Nanobody variants against a 3'-5' exonuclease domain-containing protein

The target is a 3'-5' exonuclease domain-containing protein from leotiomyceta; the binder is a nanobody.

Target sequence: MATVQNYSVVDTIPALSSLISSLNHLPTDPPSLFFDIEGIKLGRHGSISLMSLYVAPQSTTYIIDVHILSAEAFQVADTNNNSLKNILENADIPKVFFNIRNDSDALYSLYSISINGIIDIQLLELAT
Starting nanobody, the first baseline: QVQLVESGGGSVQAGGSLRLSCAASGVTYLIIRMGWFRQAPGKQREFVAAINVLFGYTYYADSVKGRFTITRDNAKNTMYLQMDSLKPEDTAVYYCNAEIVRRGVGLNEYWGQGTQVTVSS

Modelled complex:
């Protein structure tokens, strides 16, 4: 079921910091970052287990293990003091989420992340 | 110019199979989701199946689960719908649908012209 040629599992702080450093200065038009979140009863009352991130300029999917990393997944900074939280909250960095409503609720309630710069692809969900 | 072209429709007896194809052309950046909808005479268009192109997840309407399989050719912008154990209730025009990100345009939804599937008793 994987549709990309490259993937990488991110389940350590050094791997996460390296990923974050690689996201600096990516193109914004068209968007470079595509997210999907997996979890148990995703929303206000569940948990996030995985965050999939496709980085289009790299043609690479990163599977960020939020179950292992927990809050560190969002708070760990690179050498320029950027973090996944900073990227998610930065309105100038466009991000595509496949199901933003549940993802936004989970990120805010579980990790205090207020996503900005969202491009939502819920058009097909209206048909289900 | 983005175009979605369906093929593989036709007539078949109940219990038979058909395979629909949808080829996307004019894609300058990324297809992020592709899917199938259908519309029977006098009814509203309804969701059949979809695939998340970037991550490979598939979704099915309850009425087709276990009978229909959506796949994608990794090397092409082509999606397939394998339809097995067909029933007269599956008779409809089947439409290919895609969500595509394009440079300078953004994220938009695109539709094919449709292909007729007819299942006779």
């Amino acid at each position: 079921m994987a549709t990309v040629q490259n993937y990488s599992v991110v389940d350590t702080i050094p791997a996460l910091s390296s990923l974050i450093s690689s996201l600096n200065h990516l193109p914004t038009d068209p968007p470079s970052l595509f997210f999907d979140i997996e979890g148990i009863k995703l929303g206000r009352h569940g948990s996030i287990s995985l965050m999939s991130l496709y980085v289009a300029p790299q043609s690479t999917t990163y599977i960020i293990d939020v179950h292992i990393l927990s809050a560190e997944a969002f708070q760990v900074a690179d050498t320029n003091n950027n973090s996944l939280k900073n990227i998610l909250e930065n309105a100038d960095i466009p991000k595509v989420f496949f199901n933003i409503r549940n993802d936004s609720d989970a990120l805010y309630s579980l990790y205090s992340i207020s996503i900005n710069g969202i491009i939502d692809i819920q058009l097909l969900e209206l048909a289900t | 110019q983005v175009q979605l072209v369906e093929s593989g429709g036709g007539s078949v007896q109940a219990g038979g199979s058909l395979r629909l194809s949808c080829a996307a052309s004019g894609v300058t950046y990324l297809i992020i989701r592709m899917g199938w909808f259908r519309q029977a005479p006098g009814k509203q268009r309804e969701f059949v199946a979809a695939i998340n192109v970037l991550f490979g997840y598939t979704y099915y309407a309850d009425s087709v689960k276990g009978r229909f399989t959506i796949t994608r050719d990794n090397a092409k912008n082509t999606m397939y719908l394998q339809m097995d154990s067909l029933k007269p209730e599956d008779t409809a025009v089947y439409y290919c649908n895609a969500e595509i990100v394009r440079r300078g345009v953004g994220l938009n939804e695109y539709w094919g012209q449709g292909t007729q599937v007819t299942v006779s008793s």

Everything reported here, the structures as well as the scores that rank the variants, is computed prediction; no experiment has tested binding.

1. Two CDR3 residues of the binder change together: R103→Q + L107→K. In the baseline, R103 lies against target P30 and L107 against target I121. How does a variant with a neutral side chain at 103 and a charged one at 107 compare?

Result: The variant is inferior by the score, and the baseline stays. The model gives no reliable placement for either new side chain. Lysine's charge probably suits the greasy contact with I121 poorly, but the pair cannot be separated.

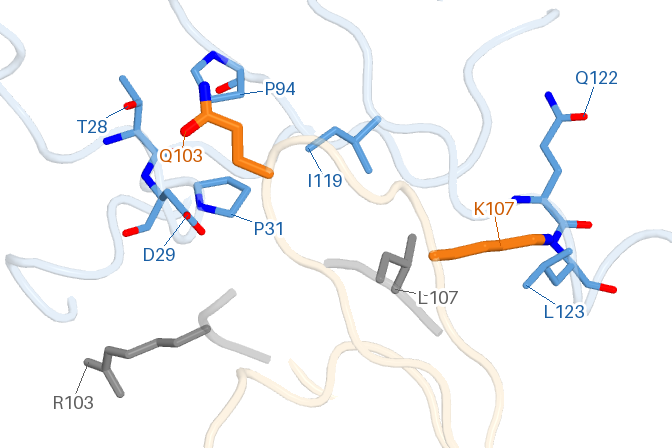
Binder substitutions R103→Q + L107→K laid onto the earlier pose, with old side chains gray, new ones orange and target residues T28, D29, P31, P94, I119, Q122 and L123 blue. In every panel, a dashed line is a polar contact in that particular model; the discussion ignores those that don't recur across predictions.

2. Binder E99, also in CDR3, touches target L124 and hydrogen-bonds to its backbone. What follows from E99→Y, which trades a negative charge for an aromatic ring?

Result: The two designs are level by the score, so the baseline is kept. Y99 retains the hydrogen bond to the backbone of L124 and now rests on target I121. Elsewhere, binder R33 and F47 reach target L126, and N74 meets T3. Tyrosine can both hydrogen-bond and make nonpolar contact, which may be why it is tolerated.

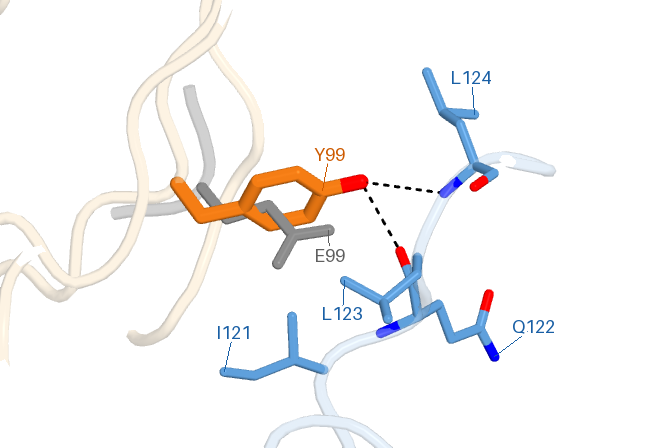
Binder substitution E99→Y, shown with target residues I121, Q122, L123 and L124.

3. In CDR2, binder L54 sits among target F34, Y54 and F98. Can this place take the long, positively charged side chain of L54→R?

Result: By the score, the variant is inferior and is not carried forward. No dependable position emerges for R54. The likely reason is that a charge is costly to bury among three aromatic residues.

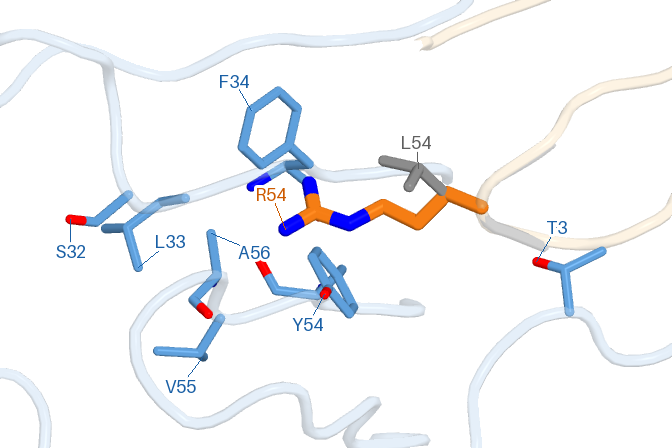
Binder substitution L54→R laid onto the earlier pose, with target residues T3, S32, L33, F34, Y54, V55 and A56.

4. Binder N52, another CDR2 residue, touches target F98. What does N52→T do, given that both side chains are small and polar?

Result: The variant is inferior, and the baseline is unchanged. The model does not place T52 with confidence, so the contacts offer no explanation. What they do show is that similar size and polarity are not enough to preserve the score here.

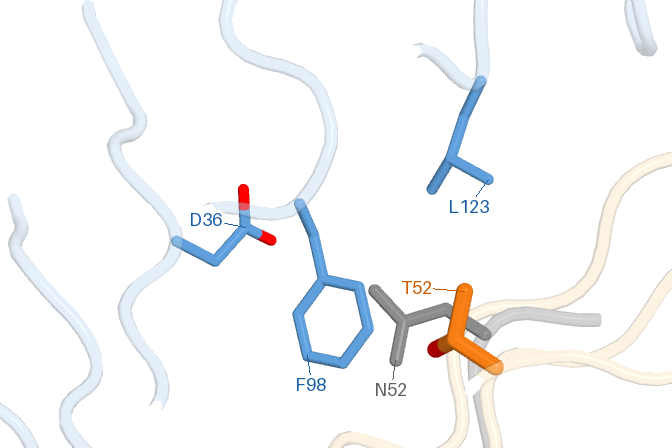
Binder substitution N52→T, shown with target residues D36, F98 and L123.

5. Two neighbors in CDR1 change: I32→G + R33→E. Binder I32 touches target F34, F98 and I121, while R33 touches L124 and hydrogen-bonds to the backbone of F98. What happens when one side chain is removed and the other has its charge reversed?

Result: This pair is inferior by the score, and the baseline remains. Neither new residue has a trustworthy placement. Glycine has no side chain with which to replace isoleucine's nonpolar contacts, a probable part of the loss, though the share due to R33→E is unknown.

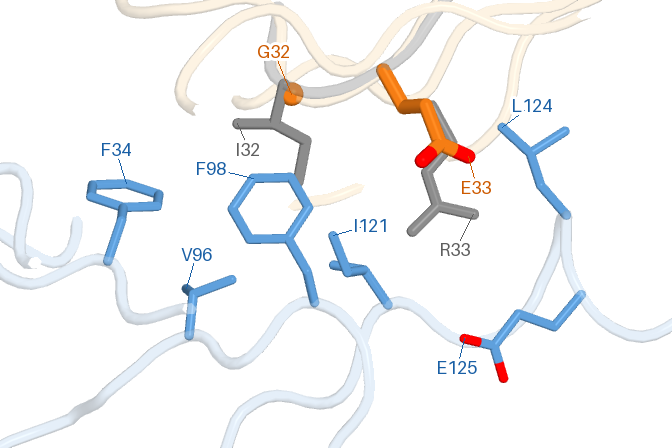
Binder substitutions I32→G + R33→E laid onto the earlier pose, with target residues F34, V96, F98, I121, L124 and E125.

6. The next variant combines I32→V in CDR1 with L54→I in CDR2. In the baseline, I32 touches target F34, F98 and I121, and L54 touches F34, Y54 and F98. Does reshaping two nonpolar side chains matter?

Result: The variant is superior by the score and becomes the new baseline. V32 and I54 keep the same target neighbors as their predecessors, while the pose shifts: binder R33 gains L123, F55 gains F34, and L30 loses Y54. Both positions stay nonpolar, which fits their surroundings, but the contacts do not show which substitution helps.

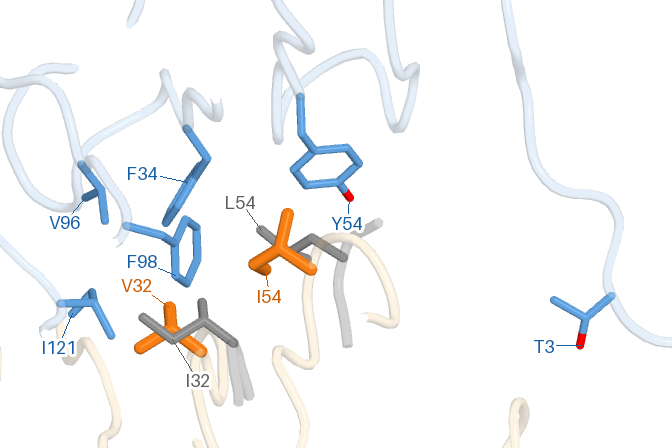
Binder substitutions I32→V + L54→I, shown with target residues T3, F34, Y54, V96, F98 and I121.

7. In the shifted pose, binder R103 touches target D29 as well as P30. How does R103→K, which keeps the positive charge, compare?

Result: Lysine is superior by the score, and K103 enters the baseline. It touches the same two residues, D29 and P30. A positive charge beside acidic D29 makes sense for either side chain; why lysine scores higher is not visible in the contacts.

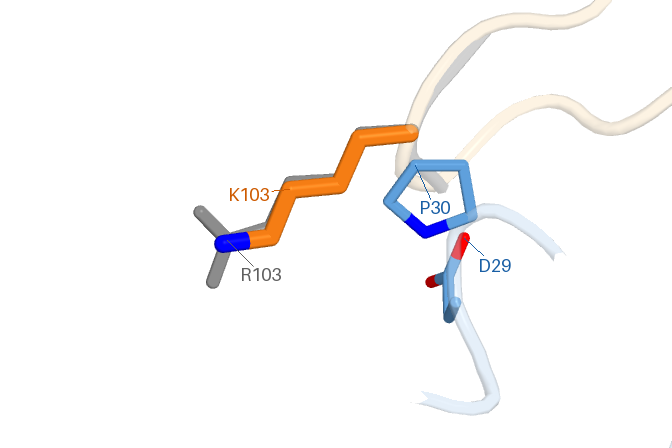
Binder substitution R103→K, shown with target residues D29 and P30.

8. Asparagine replaces two residues at once: Y29→N + I54→N. Binder Y29, in CDR1, touches target P30, P31 and A56 and hydrogen-bonds to the backbone of P31; I54 touches F34, Y54 and F98. Can a small polar side chain serve in both places?

Result: The variant is far inferior, and the baseline holds. Neither asparagine is placed reliably. The pair gives up an aromatic ring and a nonpolar side chain, a plausible cause of the predicted loss, but the two effects remain entangled.

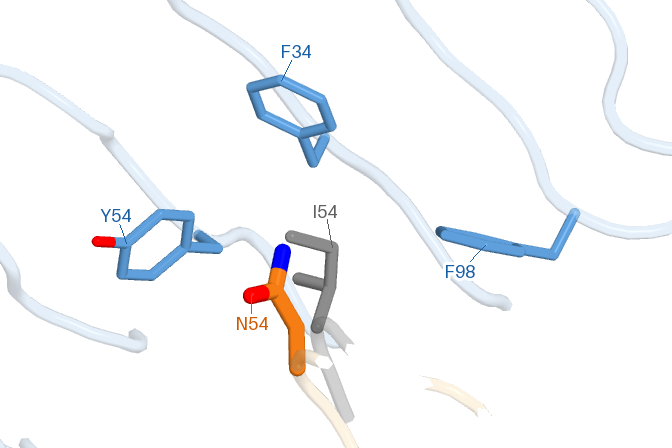
Binder substitution I54→N laid onto the earlier pose, with target residues F34, Y54 and F98.

9. This variant pairs V32→I in CDR1 with Y57→S in CDR2. Binder V32 touches target F34, F98 and I121; Y57 hydrogen-bonds to target E38. What is the effect of a larger nonpolar side chain at 32 and a much smaller one at 57?

Result: The variant is superior by the score and is the new baseline. Yet its listed contacts shrink: I32 keeps only F34, and S57 has just a marginal contact with E38. The contacts therefore do not explain the gain, though they suggest that the Y57 hydrogen bond is dispensable in this context.

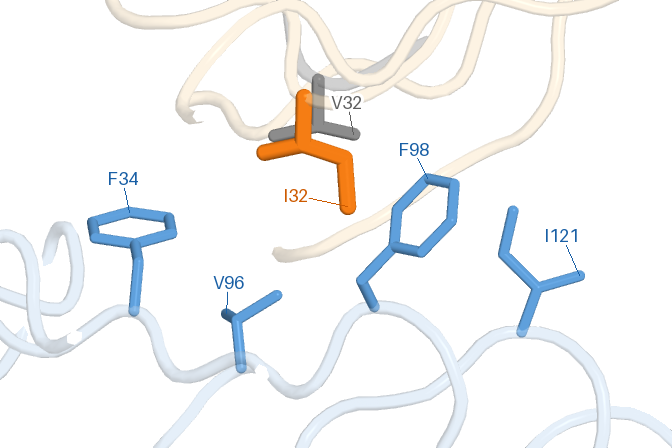
Binder substitution V32→I, shown with target residues F34, V96, F98 and I121.

10. Binder R33 (CDR1) and Y59 (CDR2) have only slight contacts, with target F98 and D36 respectively. Does R33→P + Y59→T improve on them?

Result: The variant is far inferior, and the baseline stays. This is despite new contacts: P33 meets I121 and L123, T59 meets A127, F37 reaches L123 and L126, and E99 hydrogen-bonds to the backbone of Q122. More contacts do not mean a better score, and nothing in them accounts for the drop.

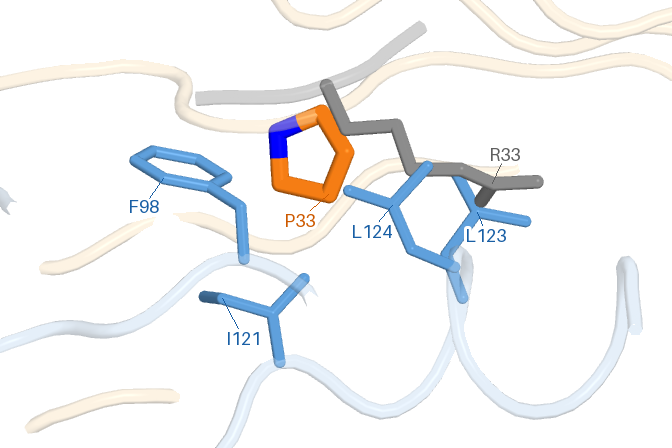
Binder substitution R33→P, shown with target residues F98, I121, L123 and L124.

11. In CDR3, binder R102 lies at the edge of contact with target D29, and N108 has no lasting contact. What does R102→Q + N108→H change?

Result: The pair is inferior by the score and is dropped. H108 touches target Q122 and hydrogen-bonds to its backbone, but Q102 has no steady contact, Y29 loses A56, and K103 loses D29. Removing a positive charge near acidic D29 may contribute, with the histidine's own effect unresolved.

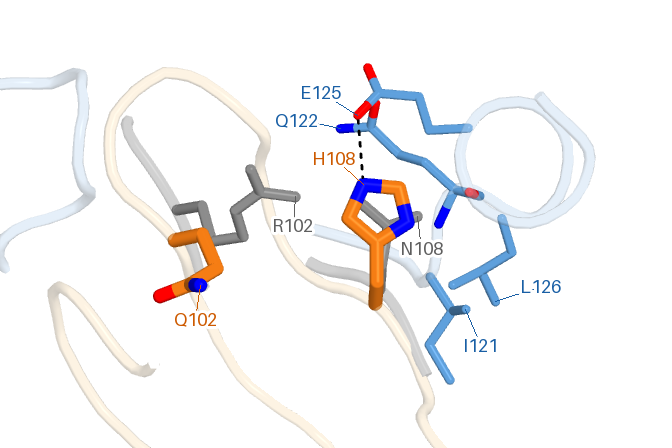
Binder substitutions R102→Q + N108→H, shown with target residues I121, Q122, E125 and L126.

12. Binder I32 now touches target F34 alone. Would the larger aromatic side chain of I32→F do better?

Result: It is far inferior, and I32 remains in the baseline. F32 touches F34, V96, F97 and F98, and V101 gains F34, while F55 loses L53. Phenylalanine's bulk may be too much for a place where valine and isoleucine are both accepted.

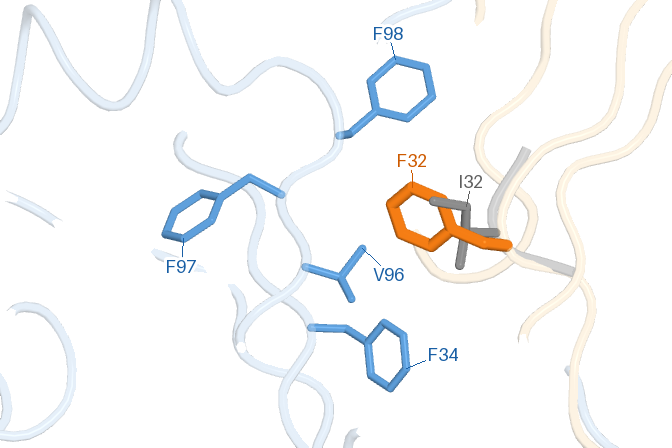
Binder substitution I32→F, shown with target residues F34, V96, F97 and F98.

13. Binder I54 touches target Y54 in the current baseline. What happens with I54→P, which is still nonpolar but rigid?

Result: The variant is far inferior, so isoleucine stays. P54 receives no dependable placement. Being nonpolar is evidently not sufficient here; proline's rigid ring may disturb the loop.

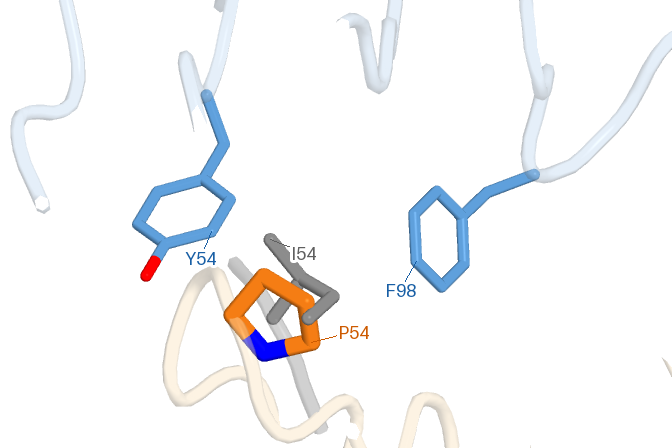
Binder substitution I54→P, shown with target residues Y54 and F98.

14. Y29→F + K103→R removes a hydroxyl in CDR1 and exchanges one positive side chain for another in CDR3. Binder Y29 touches target P30 and A56 and hydrogen-bonds to the backbone of P31; K103 touches D29 and P30. How does the pair fare?

Result: It is inferior by the score, and the baseline is retained. F29 keeps P30 and A56 but loses the hydrogen bond. R103 keeps its neighbors and hydrogen-bonds to the backbone of D29; V101 gains F34, and L107 loses I119. The missing tyrosine hydrogen bond is one possible reason, but arginine may share the blame.

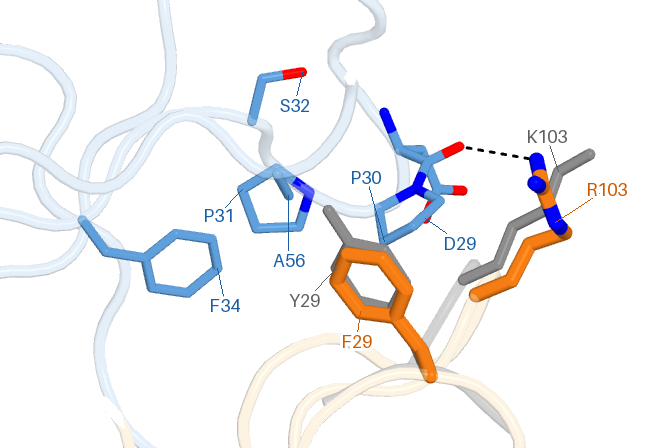
Binder substitutions Y29→F + K103→R, shown with target residues D29, P30, P31, S32, F34 and A56.

15. The same Y29→F now accompanies K103→P, starting from the same contacts. What if position 103 has no charge at all?

Result: This variant too is inferior, and the baseline is unchanged. F29 touches P30, F34 and A56 without the hydrogen bond to P31, and P103 touches P30 but not D29. L107 gains a backbone-to-backbone hydrogen bond with Q122, which N108 also touches. Losing the positive charge near D29 may matter, though the two substitutions cannot be told apart.

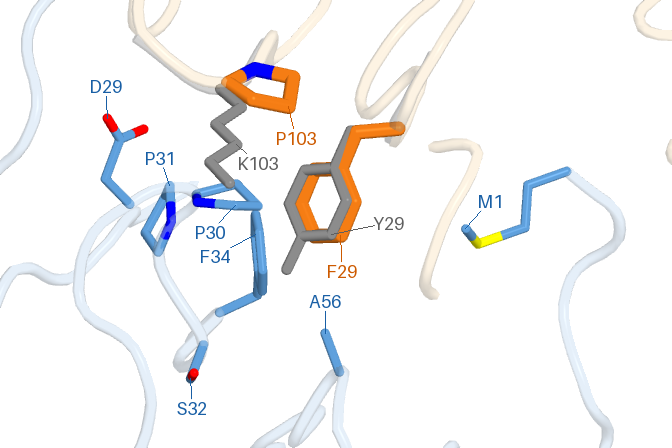
Binder substitutions Y29→F + K103→P, shown with target residues M1, D29, P30, P31, S32, F34 and A56.

The overall best is the variant from trial 9. It differs from the starting nanobody by L54→I, Y57→S and R103→K, and it is far superior to it by the score. Its predicted interface is held with moderate confidence.

Final nanobody: QVQLVESGGGSVQAGGSLRLSCAASGVTYLIIRMGWFRQAPGKQREFVAAINVIFGSTYYADSVKGRFTITRDNAKNTMYLQMDSLKPEDTAVYYCNAEIVRKGVGLNEYWGQGTQVTVSS

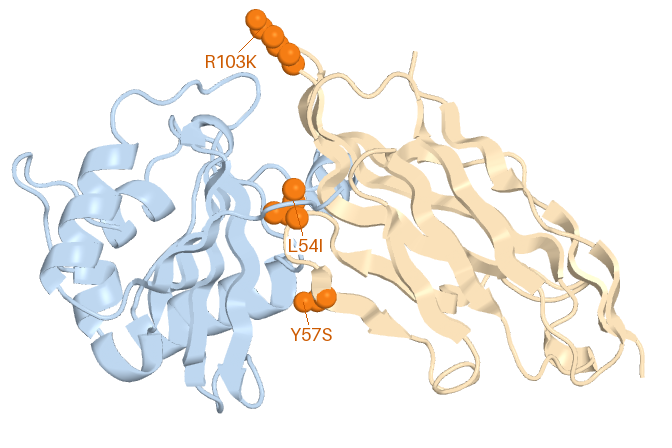
The whole final complex, with the target pale blue, the binder pale orange and the side chains that differ from the start shown as orange spheres.

What this target wants from a binder

The predictions favor a nonpolar core facing the target's aromatic residues. At binder position 54, near target Y54, they favor isoleucine; arginine and proline each score worse alone, and asparagine does so in a pair. At 32, beside F34, isoleucine and valine both appear in improved designs, whereas phenylalanine is strongly disfavored. Binder F55, never varied, spans F34, F35, D36, S52, L53, Y54 and T61, and is a sensible residue to keep.

At the edge, the predictions favor lysine at 103, close to D29 and P30, over arginine. Tyrosine at 29 appears worth keeping for its contacts with P30 and A56 and its hydrogen bond to the backbone of P31, although it was only ever changed alongside another residue. Asparagine at 52 is preferred to threonine, for reasons the contacts leave open. Position 99 accepts glutamate or tyrosine about equally.

What to avoid is charge or rigidity at 54, excess bulk at 32, and judging a variant by its number of contacts. One weak point persists: binder E109 lies near target E125, and two like charges should repel.